# Side-chain chemistry of a minibinder against a DUF4272 protein

The site on this DUF4272 domain-containing protein from Actinomycetes posed a mixed chemical problem. Aromatic rings and prolines lay among acidic side chains and arginines, many in loops, so a binder had to cover nonpolar surface without stranding the polar groups beside it. All structures and binding effects described here were computed, and none was measured in an experiment.

Target sequence: MTSLLFDPRHIRTRTCDDLAQLGVKVHPDYLPLIFAPGEDISLRSLRDIEARSAILNVVQARVFDMPPQLAMRWLLDAHVLEELTPDEWQFIATGKGTPQRYSEQLECLFALAWTLGLVPHLDPSEYCSDALPSLMPDLRTSESFTTWKARTLPACRDAVEIAEMLDLYSCLDWLYSDARSRRAAPPGPLDESLLWHRRWALEWVVVLTGRGRSGGSTWDKVSL

Starting minibinder, 63 residues: VLFEDMNDEEYEEYARIFLNFLRRKRRLYEAFLDYYKEFAPGGESPSDRIIKSLRKEEKRYAL

This is the structural model for those sequences.
């Protein structure tokens, strides 16, 4: 039963339907291969996704001027400090880096919120919701990680549902990158940074194993 | 994002749609700035510069 639910052809058919609804006309043979027969799909643990979301939430608060000592204290109390990437350590602790670059990671956070069931849709034509900070730990009041989990009850979406979304965003990101490399008109007026960042998060969540695959990458080592 | 084979009518339609996306992005960041306003220092912040950059980009497509 479960092996039939995990059919790369069915996933791709859904992607093509979604592309058509977005006004993207492309022959299916032009699209890249994302999922292949013989690959097993699993997900990052709920705990890993929750922790990554909490870290990205602090990154965003730092973009919007959260004091560094307050941010570091929150991460320490949440027991997620060891999961920071070196770049995140530098930006959160010192403010060094380009805040504009980190602000684009709002779309990574929104994609993770979607995987946790906190929002119903991940529409490529819409930026993240301005309600996103209220769906995360409230850093203005130092809401604890534990209190946040109890309040929002995060729960990972089904692996097939997440794989379908990853296939869609991978195809979208590829089509926009391909058009740019050829200096051709893009397939539509979607925001390339949005597509790229949501793909990054989904690629991190979906762990491909089997047939020589060894598991997921660290957050800073995602390969697109 | 410049395209080699776009005529004037196609460019005007693209620019109009893309300008609407940029305005929504700016409004999103303004909402976040307001949400986090109690963290703001007593002067122009890095987040204010992000909003200024988006407004500058909007003007490029509005002309």
């Amino acid at each position: 039963m479960t092996s039939l639910l995990f059919d790369p052809r069915h996933i791709r058919t859904r992607t093509c339907d979604d592309l058509a609804q977005l006004g993207v006309k492309v022959h299916p043979d032009y699209l890249p291969l994302i999922f292949a027969p013989g690959e097993d799909i699993s997900l990052r643990s709920l705990r890993d996704i929750e922790a990554r979301s909490a870290i990205l939430n602090v990154v965003q608060a730092r973009v919007f001027d959260m004091p560094p000592q307050l941010a570091m204290r929150w991460l320490l109390d949440a027991h997620v400090l060891e999961e920071l990437t070196p770049d995140e350590w530098q930006f959160i602790a010192t403010g060094k880096g380009t805040p504009q670059r980190y602000s684009e990671q709002l779309e990574c956070l929104f994609a993770l919120a979607w995987t946790l069931g906190l929002v119903p849709h991940l529409d490529p034509s819409e930026y993240c919701s301005d309600a996103l900070p209220s769906l995360m730990p409230d850093l203005r009041t130092s809401e604890s990680f534990t209190t946040w989990k109890a309040r929002t009850l995060p729960a990972c979406r089904d692996a097939v549902e997440i794989a379908e979304m990853l296939d869609l965003y991978s195809c979208l990101d590829w089509l926009y990158s391909d058009a740019r490399s050829r200096r051709a008109a893009p397939p539509g007026p979607l925001d390339e940074s949005l597509l790229w960042h949501r793909r990054w998060a989904l690629e991190w969540v979906v762990v491909l194993t089997g047939r020589g695959r060894s598991g997921g990458s660290t957050w800073d080592k995602v390969s697109l | 994002v410049l395209f080699e084979d776009m005529n004037d009518e196609e460019y005007e339609e693209y620019a109009r749609i893309f300008l609407n996306f940029l305005r929504r992005k700016r409004r999103l960041y303004e909402a976040f700035l307001d949400y986090y306003k109690e963290f703001a220092p007593g002067g122009e912040s890095p987040s204010d510069r992000i909003i200024k950059s988006l407004r500058k980009e909007e003007k490029r497509y509005a002309l």

Each mutant was compared with the baseline, the best design up to that point.

## The two binder helices

Lys25Tyr, in the binder's first helix, was predicted to be deleterious and was dropped. The lysine had formed salt bridges with target Glu104 and Asp191. The tyrosine kept a contact with target Tyr127 and hydrogen-bonded to Glu107, but the binder shifted, pulling its Ile17 off target Pro189. The bulky ring may have been hard to accommodate in the original pose.

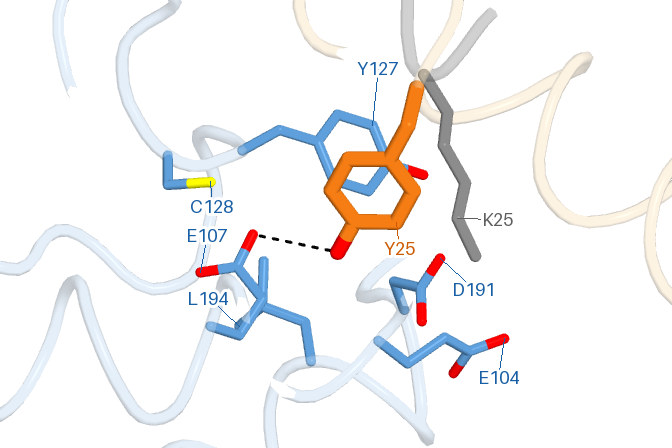
Lys25Tyr, with the old side chain gray, the new one orange, and target residues including Glu104, Glu107, Tyr127 and Asp191 blue. Each close-up shows one of several predicted models, with close polar atoms joined by dashes; some don't hold up in repeat predictions, and the text doesn't count them.

With Ser47Ala, in the second helix, predicted affinity increased. Serine had touched target Phe64 and hydrogen-bonded to Asp65. Alanine gave up that bond, rested against target Val63 and Phe64, and made a main-chain hydrogen bond with Val63. A small, helix-favoring methyl group plausibly suited this nonpolar spot, although contacts also changed around binder Phe21 and Arg24. This mutant became the baseline.

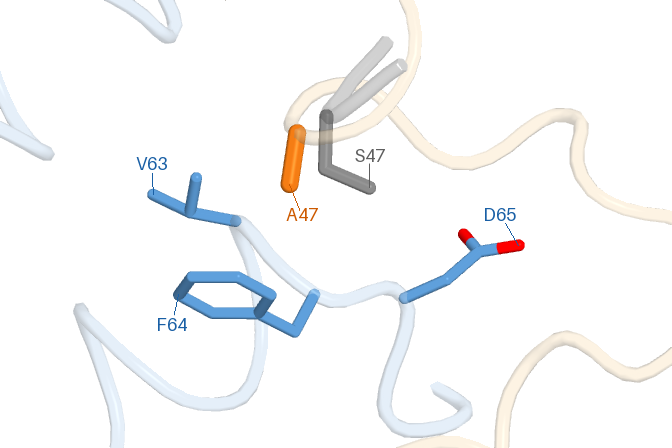
Ser47Ala beside target Val63, Phe64 and Asp65.

Tyr36Phe, in the first helix, was predicted to be neutral and was not kept. Both rings lay against target Ala61, Phe64 and Arg140, while only tyrosine reached Pro133. The hydroxyl appeared to add little.

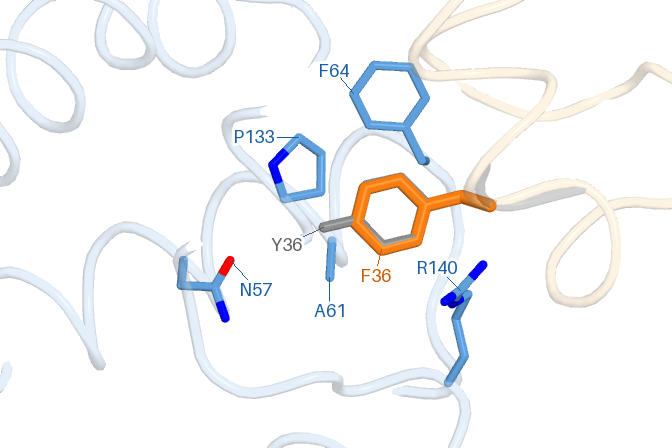
Tyr36Phe among target Ala61, Phe64, Pro133 and Arg140.

## The N-terminal loop and the start of the second helix

Val1Ile left predicted affinity essentially unchanged, and the baseline stood. Neither residue held a stable contact with the target, so the extra carbon presumably had nothing to cover.

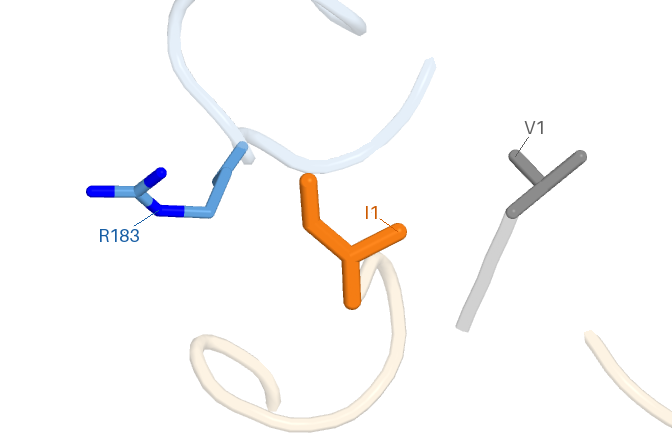
Val1Ile near target Arg183, with the old binder overlaid on the new pose.

Phe3Tyr was also predicted to be neutral and was set aside. This N-terminal loop residue moved from target Arg180 to Ala184 and Pro186, apparently an even exchange.

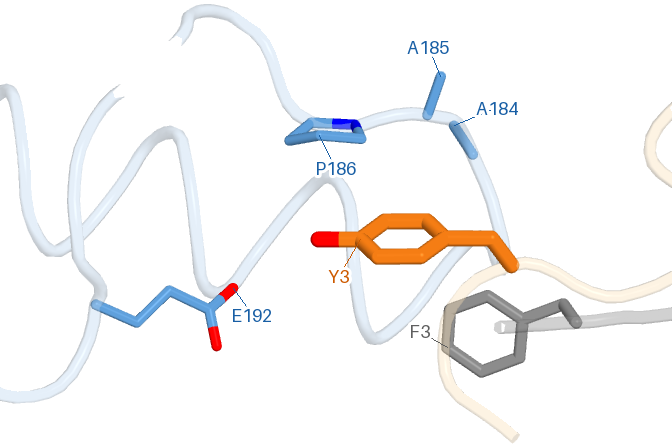
Phe3Tyr near target Ala184, Ala185 and Pro186, with the old binder overlaid on the new pose.

Pro46Asn, at the start of the second helix, made no clear difference to predicted affinity, so proline stayed. It had touched target Val63, Asp65 and Pro99, of which asparagine retained only Pro99. A new hydrogen bond from binder Ser45 to target Asp65 may have offset the lost packing.

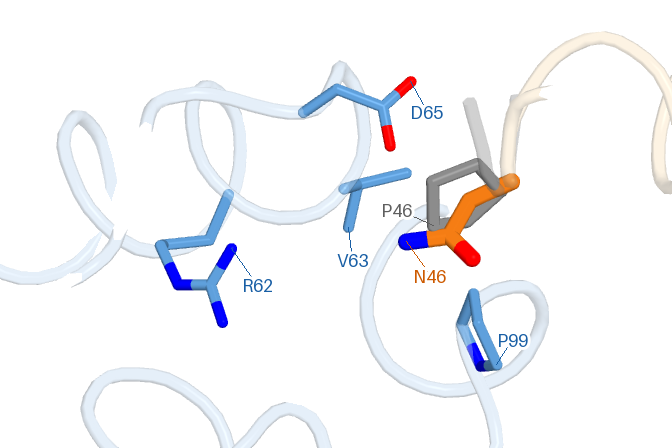
Pro46Asn beside target Val63, Asp65 and Pro99.

Ser45Leu, in the loop just before that helix, decreased predicted affinity and was discarded. Serine had sat against target Phe64 and Asp65, whereas leucine met only Asp65. Binder Pro46 also lost target Val63 and Asp65, suggesting that the larger side chain prevented a close approach.

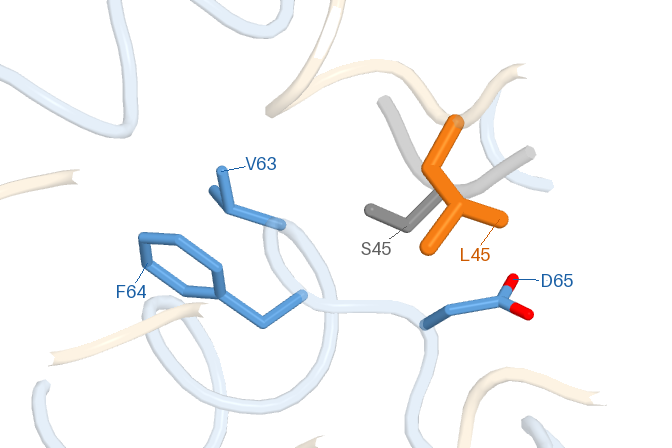
Ser45Leu beside target Val63, Phe64 and Asp65.

Phe3Leu was predicted to be beneficial. In place of the ring's contact with target Arg180, leucine lay along target Arg183, Ala184 and Ala185, and its backbone hydrogen-bonded to that of Arg183. The smaller aliphatic side chain probably let the two loops pair more closely than phenylalanine or tyrosine had. It joined Ser47Ala in the baseline.

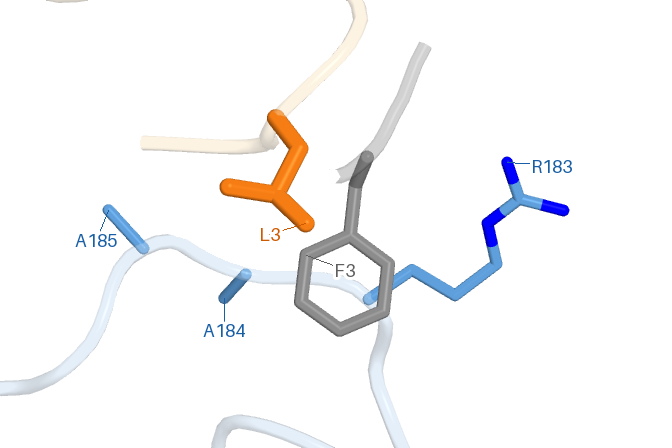
Phe3Leu with target Arg183, Ala184 and Ala185, the old binder overlaid on the new pose.

## The contact face of the first helix

Lys25Leu/Phe39Trp was predicted to be neutral, and neither mutation was adopted. Binder Leu25 stayed against target Tyr127 but could not form the salt bridge with Asp191. Tryptophan kept the old ring's contacts with target Asp65, Met66, Pro67 and Arg140, and extended to Ala61, Leu70 and Leu139. This mutant alone could not distinguish two negligible effects from opposing ones.

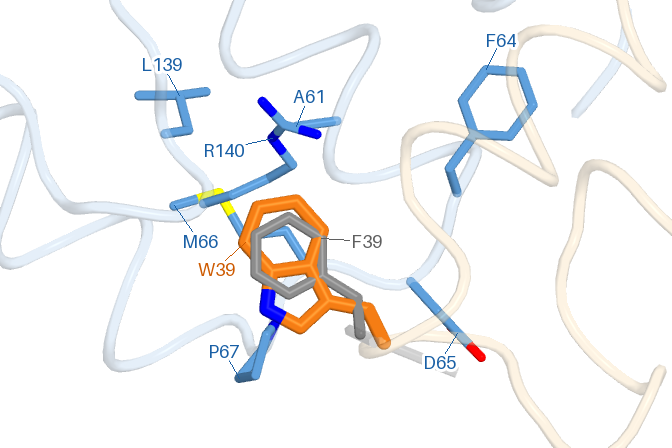
Phe39Trp from the double mutant, among target Ala61, Met66, Pro67, Leu139 and Arg140.

For Phe21Leu/Phe32Leu, predicted affinity increased, and both were carried forward. Binder Phe21 had covered target Pro189, Leu190 and Asp191; leucine kept Asp191 and engaged Tyr127 through packing and a backbone hydrogen bond. Binder Leu32 retained target Phe64, Leu106, Asp130 and Pro133. Nearby, binder Tyr29 and Tyr35 gained hydrogen bonds to target Ser103 and Arg140, respectively. Smaller side chains may have let the helix settle better, but neither mutation could be credited separately.

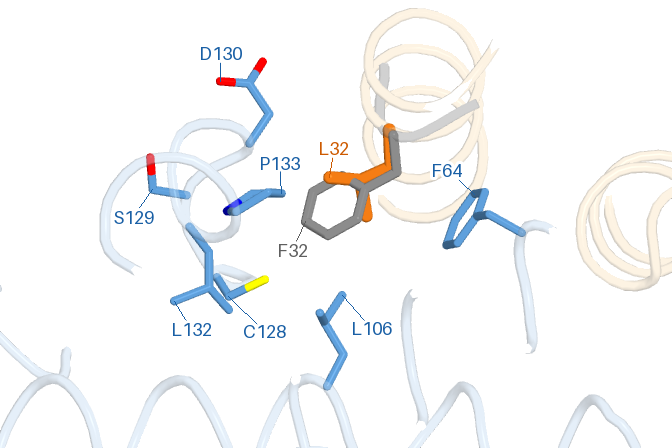
Phe32Leu among target Phe64, Leu106, Asp130 and Pro133.

Ala31Gln left predicted affinity level and was not retained. Both residues touched only target Asp130, and the longer amide found no hydrogen-bond partner on the target.

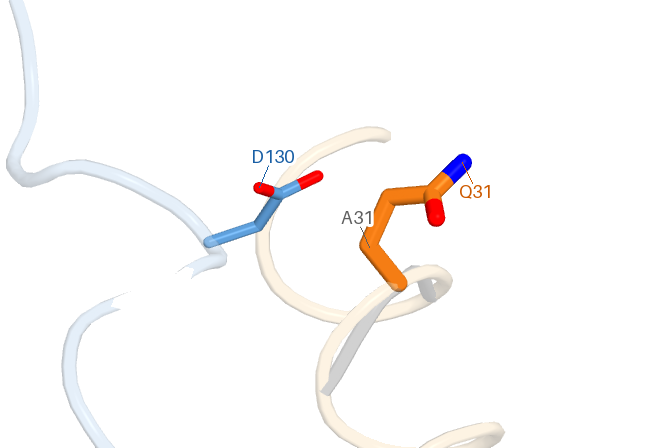
Ala31Gln beside target Asp130.

Phe39Trp on its own was predicted to be neutral, so phenylalanine remained. The indole again reached target Ala61 and Leu70, while binder Ser45 lost touch with target Phe64. Wider coverage brought no net gain, which suggested that Lys25Leu had also mattered little in the earlier pair.

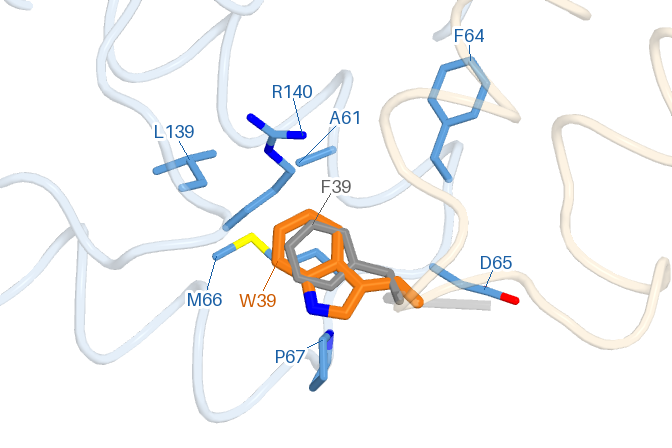
Phe39Trp alone, among target Ala61, Met66, Pro67, Leu139 and Arg140.

## Around the target's aspartates

Phe39Asn/Ala47Glu sharply decreased predicted affinity and was rejected. No reliable pose emerged, so new contacts could not be assigned. In the baseline, binder Phe39 had lain against target residues including Met66, Pro67 and Leu139, and binder Ala47 against target Val63 and Phe64. Removing the ring, placing a longer acidic side chain near target Asp65, or both could have been responsible.

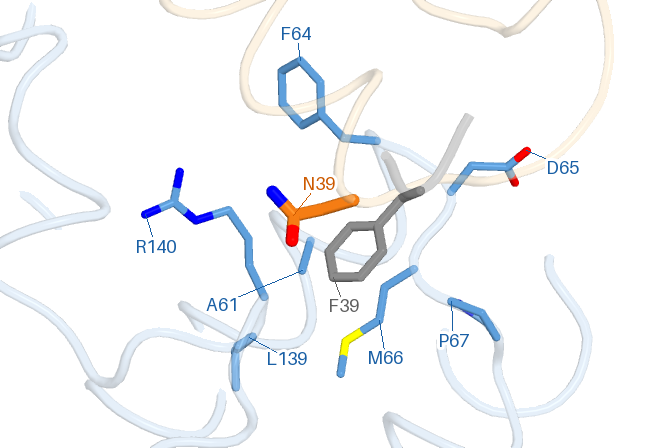
Phe39Asn near target Asp65, Met66, Pro67 and Leu139, with the mutant overlaid on the earlier design's pose.

Ala31Lys was predicted to be neutral, leaving the baseline as it was. Lysine added a salt bridge to the existing contact with target Asp130, but binder Leu32 lost target Leu106 and Asp130. The ion pair may have done no more than repay that packing.

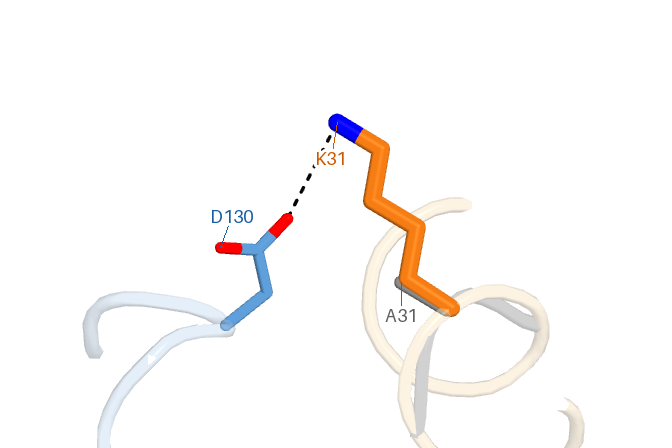
Ala31Lys beside target Asp130.

Pro46Ile was predicted to be strongly deleterious and was dropped. Isoleucine kept target Asp65 but lost Val63 and Pro99. The whole binder shifted, bringing its first helix onto target Pro99 and breaking its N-terminal backbone bonds to target Arg183 and Ala185. Since asparagine had been tolerated, the likelier cause was a bulky, β-branched residue at the helix start, rather than the absence of proline.

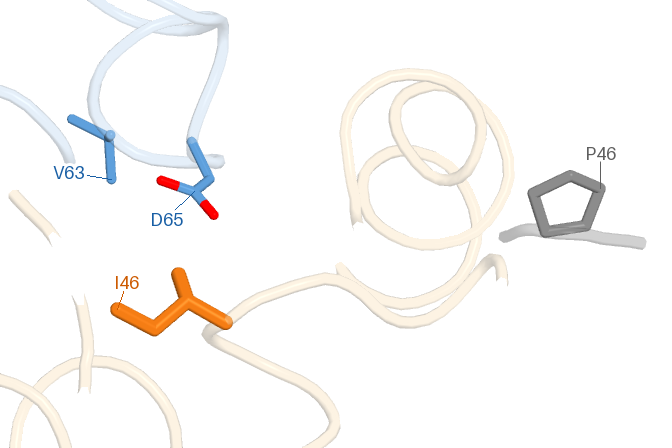
Pro46Ile near target Val63 and Asp65, with the old binder overlaid on the new pose.

With Lys25Ser, predicted affinity held about steady, and lysine was retained. Serine still touched target Tyr127, although the salt bridge to Asp191 disappeared and binder Leu32 lost target Leu106. Together with the leucine result, this implied that the charge was dispensable in these later baselines, and that tyrosine's problem had probably been its size.

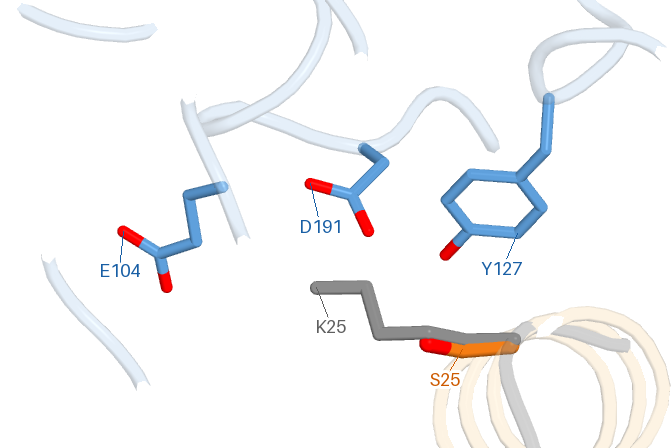
Lys25Ser among target Glu104, Tyr127 and Asp191.

## The whole interface

The best design carried Phe3Leu/Phe21Leu/Phe32Leu/Ser47Ala. Its predicted affinity was far higher than that of the start, and its interface was modelled with confidence.

Final sequence: VLLEDMNDEEYEEYARIFLNLLRRKRRLYEALLDYYKEFAPGGESPADRIIKSLRKEEKRYAL

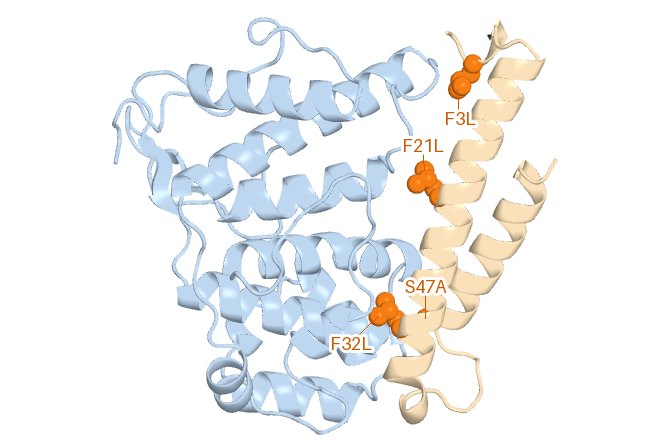
The final complex, with the target pale blue, the binder pale orange, and side chains that differ from the start as orange spheres.

The predictions favored a nonpolar core around target Phe64, built from binder Leu32, Leu33, Tyr36 and Ala47, with Phe39 alongside. Tyrosine or phenylalanine served at binder position 36, and phenylalanine or tryptophan at 39. Leucine was preferred to phenylalanine at position 3, where the backbone paired with the target's Arg183 loop, and at binder positions 21 and 32 taken together. Binder Arg24, Tyr29 and Tyr35 supplied polar contacts, though their importance went untested.

Near target Val63 to Asp65, the models favored compact binder residues: serine at 45, proline or asparagine at 46, and alanine at 47. They argued against leucine at 45, isoleucine at 46, tyrosine at 25, and the combination of asparagine at 39 with glutamate at 47. Salt bridges from binder positions 25 and 31 made little net difference, so the predictions favored close fit and backbone hydrogen bonding over added charge or bulk.